Reshaping a nanobody against dephospho-CoA kinase

One valine on a helix of dephospho-CoA kinase from Thiotrichales sat at the center of this binding site. It belonged to a hydrophobic patch shared between helices and rimmed with charged side chains. The structures and binding effects described here were model predictions, and experiments might show something different.

Target sequence: MLIVGLTGGIGSGKSTAVDAFRVLGIPIIDADKIAKDMVEIGSKALDELAEHFGDDVLTQHGALDRQQLKSLIFKDESALQKVEDILHPRIKKEIEDQIAEATDTSDADYLIVDIPLLVEKNYQEMFDKIIVVDILPEQQIERVKQRDNLSTAQIENILKAQASREERIEHATHILDNSESPDFLQEQIISLHKNFLGLSRPQL

Starting nanobody: DVQLVESGGGLVQPGGSLRLSCAASESNFSDNNMAWYRQGPGEQRELVAVIFSNGIIYYADSVKGRFTISRDNAKNMVYLLMSNLRPEDTAVYYCNRGRDGPWGQGTQVTVSS

In silico complex, binder last:
Amino acid sequence: MLIVGLTGGIGSGKSTAVDAFRVLGIPIIDADKIAKDMVEIGSKALDELAEHFGDDVLTQHGALDRQQLKSLIFKDESALQKVEDILHPRIKKEIEDQIAEATDTSDADYLIVDIPLLVEKNYQEMFDKIIVVDILPEQQIERVKQRDNLSTAQIENILKAQASREERIEHATHILDNSESPDFLQEQIISLHKNFLGLSRPQL
Amino acid sequence: DVQLVESGGGLVQPGGSLRLSCAASESNFSDNNMAWYRQGPGEQRELVAVIFSNGIIYYADSVKGRFTISRDNAKNMVYLLMSNLRPEDTAVYYCNRGRDGPWGQGTQVTVSS
Repeated sequence: MLIVGLTGGIGSGKSTAVDAFRVLGIPIIDADKIAKDMVEIGSKALDELAEHFGDDVLTQHGALDRQQLKSLIFKDESALQKVEDILHPRIKKEIEDQIAEATDTSDADYLIVDIPLLVEKNYQEMFDKIIVVDILPEQQIERVKQRDNLSTAQIENILKAQASREERIEHATHILDNSESPDFLQEQIISLHKNFLGLSRPQL
Repeated sequence: DVQLVESGGGLVQPGGSLRLSCAASESNFSDNNMAWYRQGPGEQRELVAVIFSNGIIYYADSVKGRFTISRDNAKNMVYLLMSNLRPEDTAVYYCNRGRDGPWGQGTQVTVSS
């Protein structure tokens, strides 16, 4: 089974690509859902966060207070590093465990890990192939403006916090160009799907 | 939540035809990609055909040229016209938007001489 990472910057249309692979019957591992589940009530990761940062990191119901955590790590690199030391190994392990389970239980020729921070968190070595959903920078800004009602300056600040377009492309084994029509994106996805089916089916 | 009801299956001889129907209960049906899947005896569920929300169609190689997928967004319906049926097409057929469910009961297609 090929292990395929899928990523893209804000406004790239990555979710449209994920939906297309899903309907083609491909197993999808959602790294954002794993990260959210990792800090649910009763998790060891949440307990460690509360032990380190105190009960201020929790809501009155015992869940992670994400805004309070964001405030605690703001401009505090030591606090940010501690949060990452608690979370990153657990999230990575769970992604690896779900890949292993899908490999053991599925006849699929490949699977996709939907992982927005693939480049930023250096996950590249987990994957046989890396798909980047890409758009032209002008279109990216315009799509986010219309969707989120943000100024160009606000969008540029968000982009500075992500890996650059060039960094994502540098790590890509395959690019899905979403700068054209929606039909062109779907046609590229179908072509890539057929390619991966051929790669996954070695000689008999 | 979405309910999917498959129908139109039956017993048919090799070379025969059947038309499957899928009724979806969701209000945003026209925005969704839809597909037919099938599961033969002792097999995992496999993709048969996809119709994307923009009308682009994909067929698995095993059915290309023999099966036709279509949709009617006004009626929240997906169809699969199966022609030149073979014994290996024997399966329970399901419609869905992806691999992970929820699944309907499916409709049995049996191709037997």

With each chain numbered sequentially, rather than by an antibody scheme, that valine was Val23. The nanobody covered it and neighboring Leu24 largely with CDR2 and framework residues, while CDR3 lay by the target's Gly25. A script chose the substitutions, applying each set to the best design so far, called the current lead.

Design 1. Leucine went in place of the binder's Ile56, a CDR2 residue resting against target Asp183 and Gln186. Relative to the starting nanobody, this seemed to strongly disfavor the modelled complex. No reliable binding arrangement emerged. The two side chains differ only in branching, and the original contacts did not explain so large a loss.

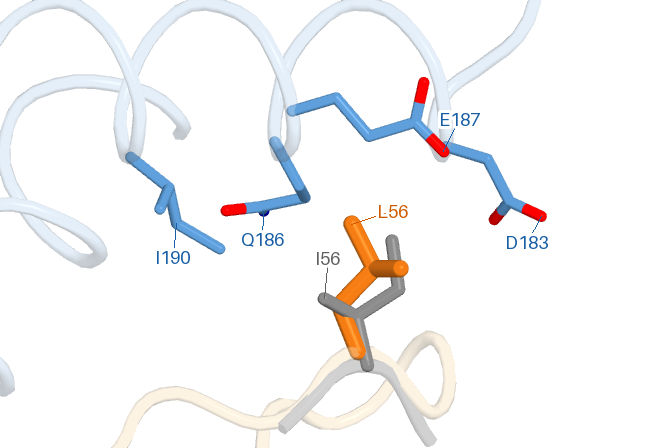
Leucine in place of Ile56, overlaid on the earlier pose near target Asp183 and Gln186, with the old side chain gray, the new one orange and target residues blue. Here and below, any dashes link polar atoms that lie close in one sampled model; a bond that most other predictions lack is treated as absent in the text.

Design 2. Glycine went in place of Phe52 in CDR2, and lysine in place of Arg97 in CDR3. The phenylalanine had covered target Ala20, Val23, Leu24, Gln186 and Ile190, while the arginine grazed Arg22 and Val23. With both substitutions in the binder, predicted affinity fell, and its placement became uncertain. Losing a ring that bridged the helices was the likelier cause, though the pair was tested together.

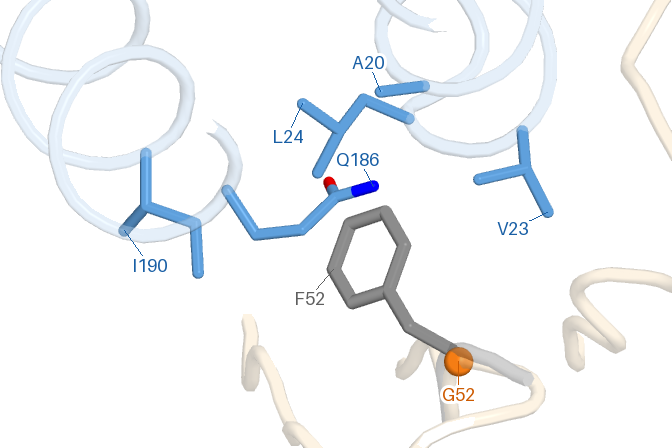
Glycine in place of Phe52, overlaid on the earlier pose near target Val23, Leu24 and Ile190.

Design 3. Threonine went in place of CDR2's Ile57, which brushed target Ile190, and proline in place of CDR3's Arg99, which hydrogen-bonded to the target's Ser106 and Gly25 backbone. The short version: much better predicted binding, and a new lead. Thr57 stayed peripheral, while Pro99 settled against target Arg22 and Gly25. Proline may have stiffened the loop, or threonine may have suited an exposed spot, but neither was tested alone.

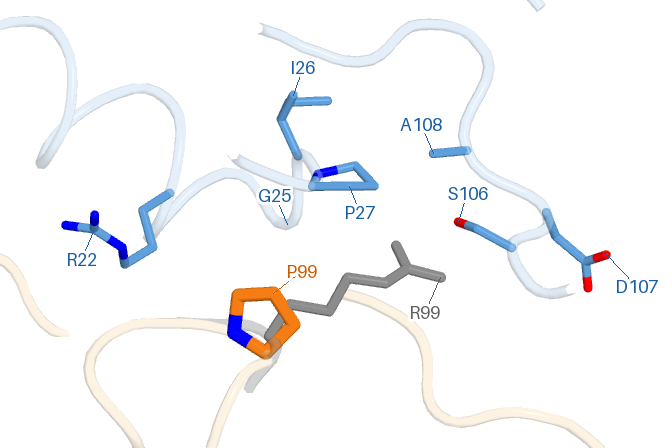
Proline in place of Arg99, beside target Arg22, Gly25 and Ser106.

Design 4. This design put lysine in place of Phe52, over the hydrophobic patch, and aspartate in place of Pro99, next to target Arg22 and Gly25. The predicted call was sharply reduced binding, with no convincing complex. Burying a charge among nonpolar side chains was probably costly, although losing the proline could also have mattered.

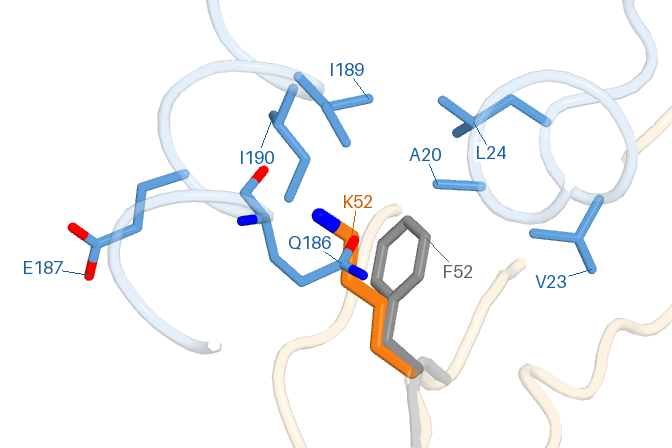
Lysine in place of Phe52, overlaid on the earlier pose near target Val23, Leu24 and Ile190.

Design 5. CDR2 received leucine in place of Phe52, on the central patch, and glutamine in place of Ile56, against target Asp183. The computed outcome for target engagement was a large loss. The binder found no dependable position. Leucine may have been too small to replace the ring, but the polar glutamine could share the blame.

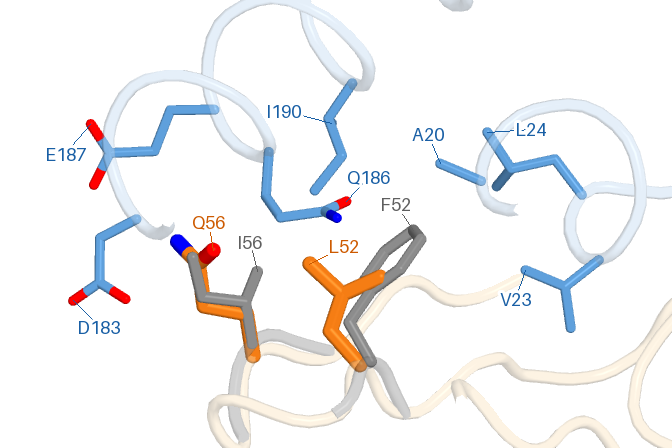
Leucine in place of Phe52 and glutamine in place of Ile56, overlaid on the earlier pose near target Val23, Asp183 and Ile190.

Design 6. Glycine went in place of CDR3's Asp100, which only skimmed target Arg22. Compared with the current lead, this was predicted to weigh heavily against complex formation, and no clear pose remained. Such a faint contact hardly explained the drop. Perhaps glycine loosened the loop, or the negative charge had mattered at a distance.

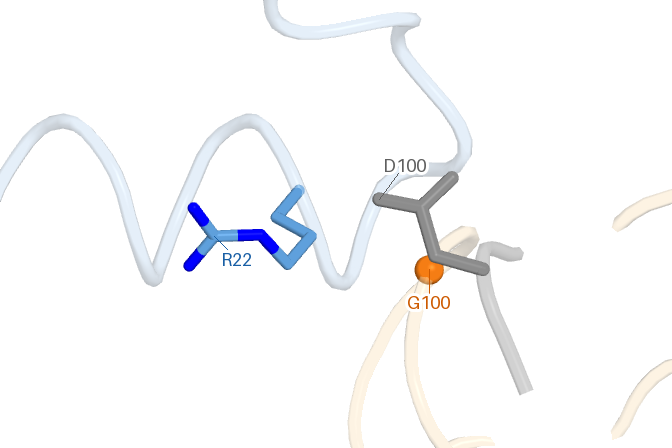
Glycine in place of Asp100, overlaid on the earlier pose near target Arg22.

Design 7. The binder took arginine in place of Phe52, on the hydrophobic patch, together with glycine in place of Asp100, near target Arg22. When these went in, modelled affinity fell. The nanobody docked differently, with its Arg52 on target Gly25 and its Gly100 just reaching target Gln186 and Ile190. That rearrangement suggested the pair fitted the original interface poorly.

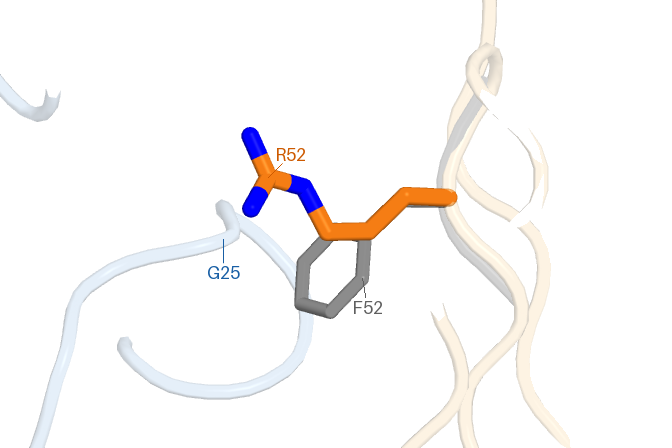
Arginine in place of Phe52 near target Gly25, with the old binder overlaid on the new pose.

Design 8. Asparagine went in place of CDR2's Tyr58, which lay across target Leu24, Ile190, His193 and Lys194 and hydrogen-bonded to the histidine. In short, far worse binding was expected. The complex could not be placed with confidence. Asparagine can form hydrogen bonds, but presumably lacked the ring's reach and broad nonpolar face.

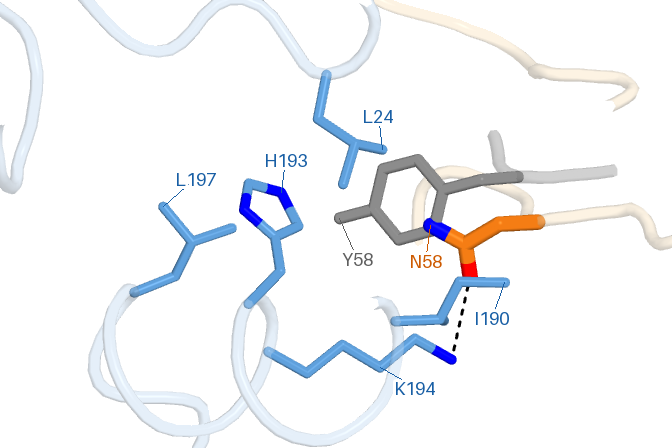
Asparagine in place of Tyr58, near target Leu24, Ile190, His193 and Lys194.

Design 9. Next came isoleucine in place of CDR2's Asn54, a hydrogen-bond partner of target Asp183. The prediction was reduced binding. Isoleucine leaned on target Pro182, Asp183 and Gln186, but the wider contact apparently did not make up for taking a polar partner away from the carboxylate.

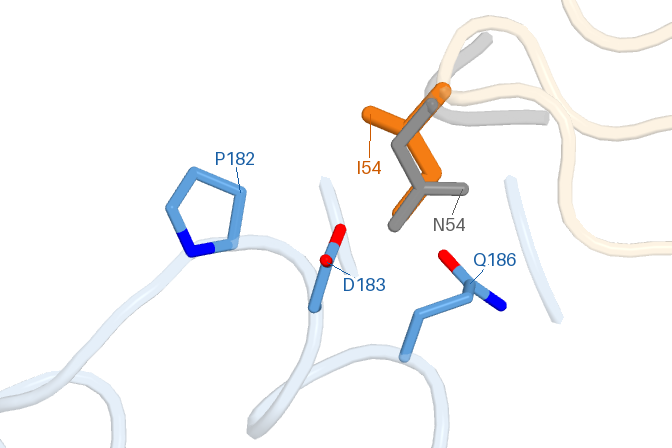
Isoleucine in place of Asn54, beside target Pro182, Asp183 and Gln186.

Design 10. Lysine went in place of CDR3's Arg97, at the fringe of target Arg22 and Val23. The modelled outcome for engagement was essentially no change, so the current lead stayed. Lysine kept both the charge and the glancing contacts. Its neutrality here pointed toward the missing phenylalanine as the problem in design 2.

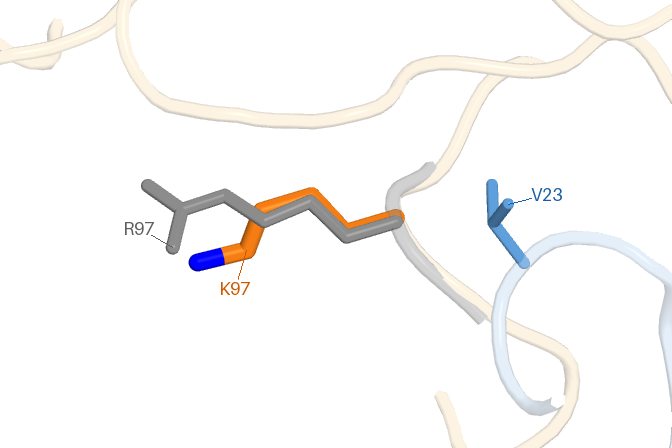
Lysine in place of Arg97, near target Val23.

Design 11. The binder received leucine in place of Ile56, which touched target Asp183, and valine in place of Pro99, which touched target Arg22 and Gly25. Against the current lead, the pair seemed to leave predicted complex formation about the same, and it was not kept. Leu56 met target Gln186, while Val99 held on to Gly25. Leucine's cost in design 1 therefore appeared to depend on the surrounding sequence.

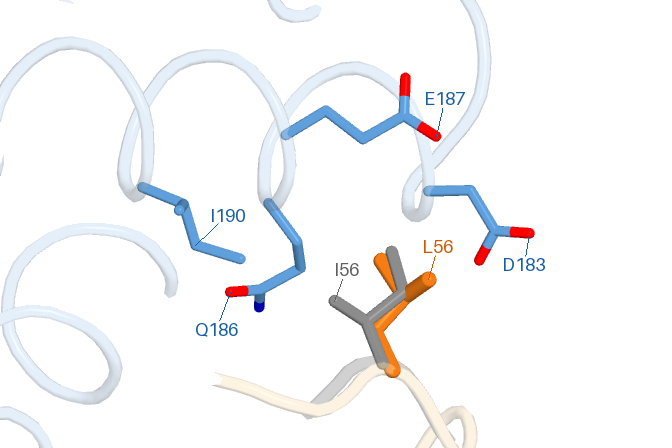
Leucine in place of Ile56, near target Asp183 and Gln186.

Design 12. Tyrosine went in place of CDR3's Gly101, which had no lasting contact with the target. With it in the binder, predicted affinity rose, and this became the current lead. Tyr101 lay against target Arg22, and the binder's Asp100 now pressed against that arginine and formed a salt bridge with it. The ring plausibly helped hold the arginine where the aspartate could reach it.

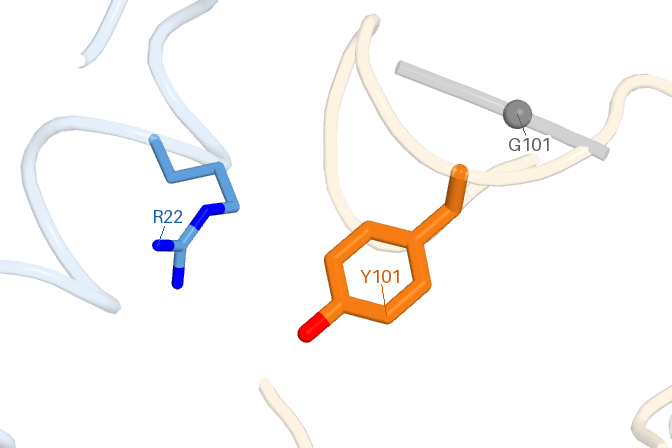
Tyrosine in place of Gly101, beside target Arg22.

Design 13. Arginine went in place of the binder's Phe52, this time alone, removing the ring from target Ala20, Val23, Leu24, Gln186 and Ile190. The brief verdict: much worse computed binding. No trustworthy pose remained. This isolated the importance of position 52, where a charged side chain probably could not stand in for hydrophobic packing.

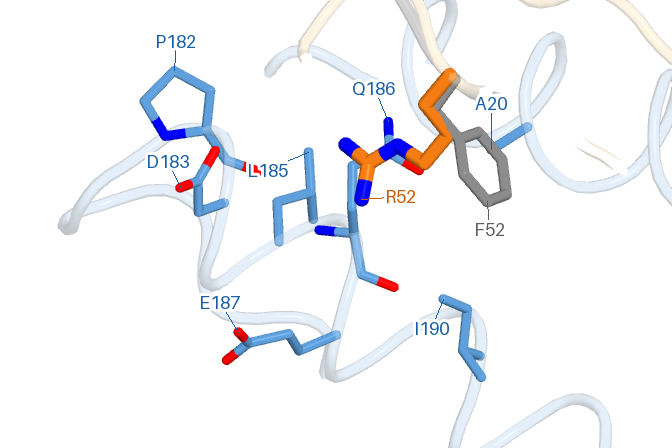
Arginine in place of Phe52, overlaid on the earlier pose near target Ala20, Gln186 and Ile190.

Design 14. This design had serine in place of CDR2's Thr57, which scarcely reached target Ile190. The predicted call was little or no effect on binding, and threonine stayed. Serine made the same marginal contact, suggesting that threonine's extra methyl group contributed little.

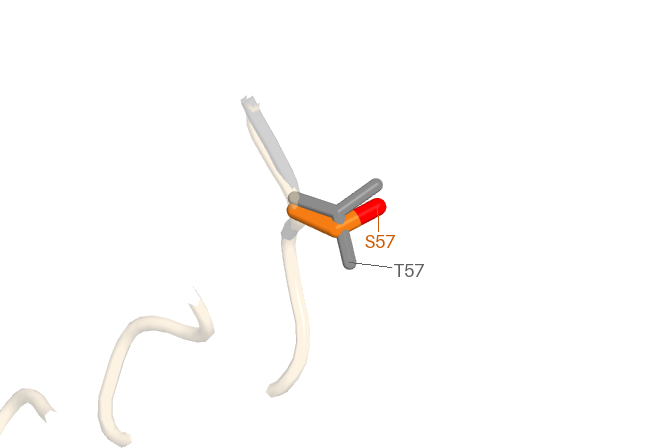
Serine in place of Thr57, with no target residue close enough to draw.

Design 15. The binder took arginine in place of Asn54, the partner of target Asp183, and valine in place of Arg97, which grazed target Arg22 and Val23. The result for predicted engagement was a steep loss. Yet Arg54 formed a salt bridge with target Asp183 and touched Pro182 and Gln186, while Val97 stayed marginal. The binder's Ile56 also reached target Glu187, and its Tyr58 regained a hydrogen bond to His193. These contacts did not explain the loss, and neither substitution could be singled out.

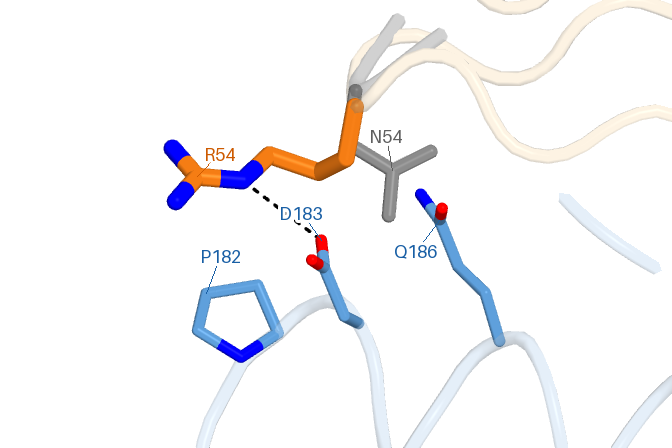
Arginine in place of Asn54, beside target Pro182, Asp183 and Gln186.

Design 16. Aspartate went in place of the binder's Phe52, on the central patch, and phenylalanine in place of its Tyr101, against target Arg22. Relative to the current lead, these seemed to greatly disfavor the modelled complex, which had no well-defined arrangement. A carboxylate facing hydrophobic residues was the likelier culprit, though the lost hydroxyl was not tested separately.

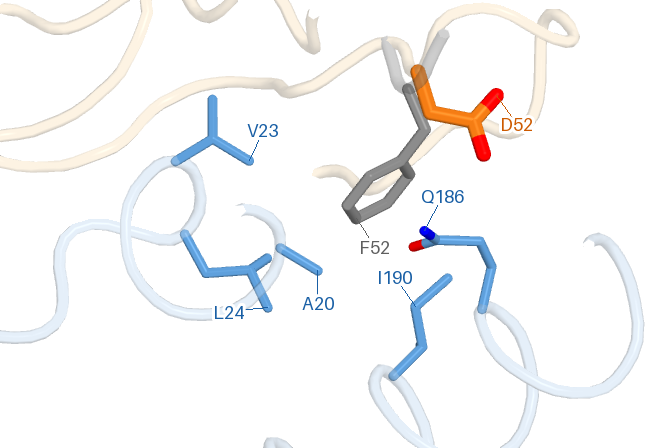
Aspartate in place of Phe52, overlaid on the earlier pose near target Val23, Leu24 and Ile190.

Design 17. Isoleucine went in place of CDR3's Tyr101, the ring lying on target Arg22. With this substitution, expected affinity fell. Ile101 made no consistent target contact, and the binder's Asp100 lost its close packing against Arg22. A flat ring apparently suited the arginine better than a branched aliphatic side chain.

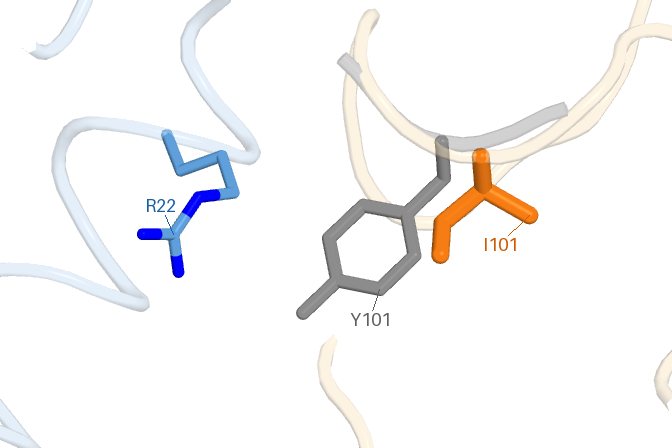
Isoleucine in place of Tyr101, near target Arg22.

The best overall was design 12, carrying threonine in place of Ile57, proline in place of Arg99 and tyrosine in place of Gly101. It was predicted to bind far better than the starting nanobody, through a confidently modelled interface.

Final sequence: DVQLVESGGGLVQPGGSLRLSCAASESNFSDNNMAWYRQGPGEQRELVAVIFSNGITYYADSVKGRFTISRDNAKNMVYLLMSNLRPEDTAVYYCNRGPDYPWGQGTQVTVSS

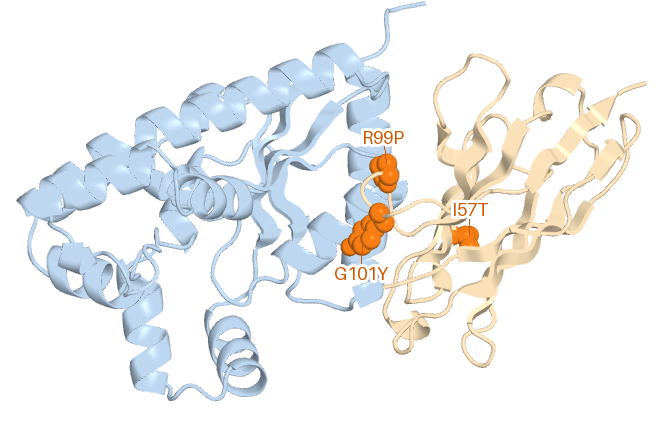
The final complex, with the target pale blue, the binder pale orange and its substituted Thr57, Pro99 and Tyr101 side chains as orange spheres.

Against this target, the predictions favored aromatic rings at binder positions 52 and 58, covering the patch formed by target Val23, Leu24 and Ile190. Every design that replaced Phe52 or Tyr58 fared worse. Around them, the binder's Asn33, Leu47 and Val50 added packing, and its Tyr37 hydrogen-bonded to the Val23 backbone. Near target Asp183, the preference was for a small hydrogen-bonding residue, Asn54, with isoleucine the safest choice at binder position 56.

In CDR3, the predictions favored an acid at 100 and tyrosine at 101, both engaging target Arg22, with a compact nonpolar residue at 99 by target Gly25. Binder position 57 accepted threonine or serine, and 97 accepted arginine or lysine. The predictions argued against putting charge at 52, shrinking either CDR2 ring, placing glycine at 100, or assuming that extra contacts at the rim meant tighter binding.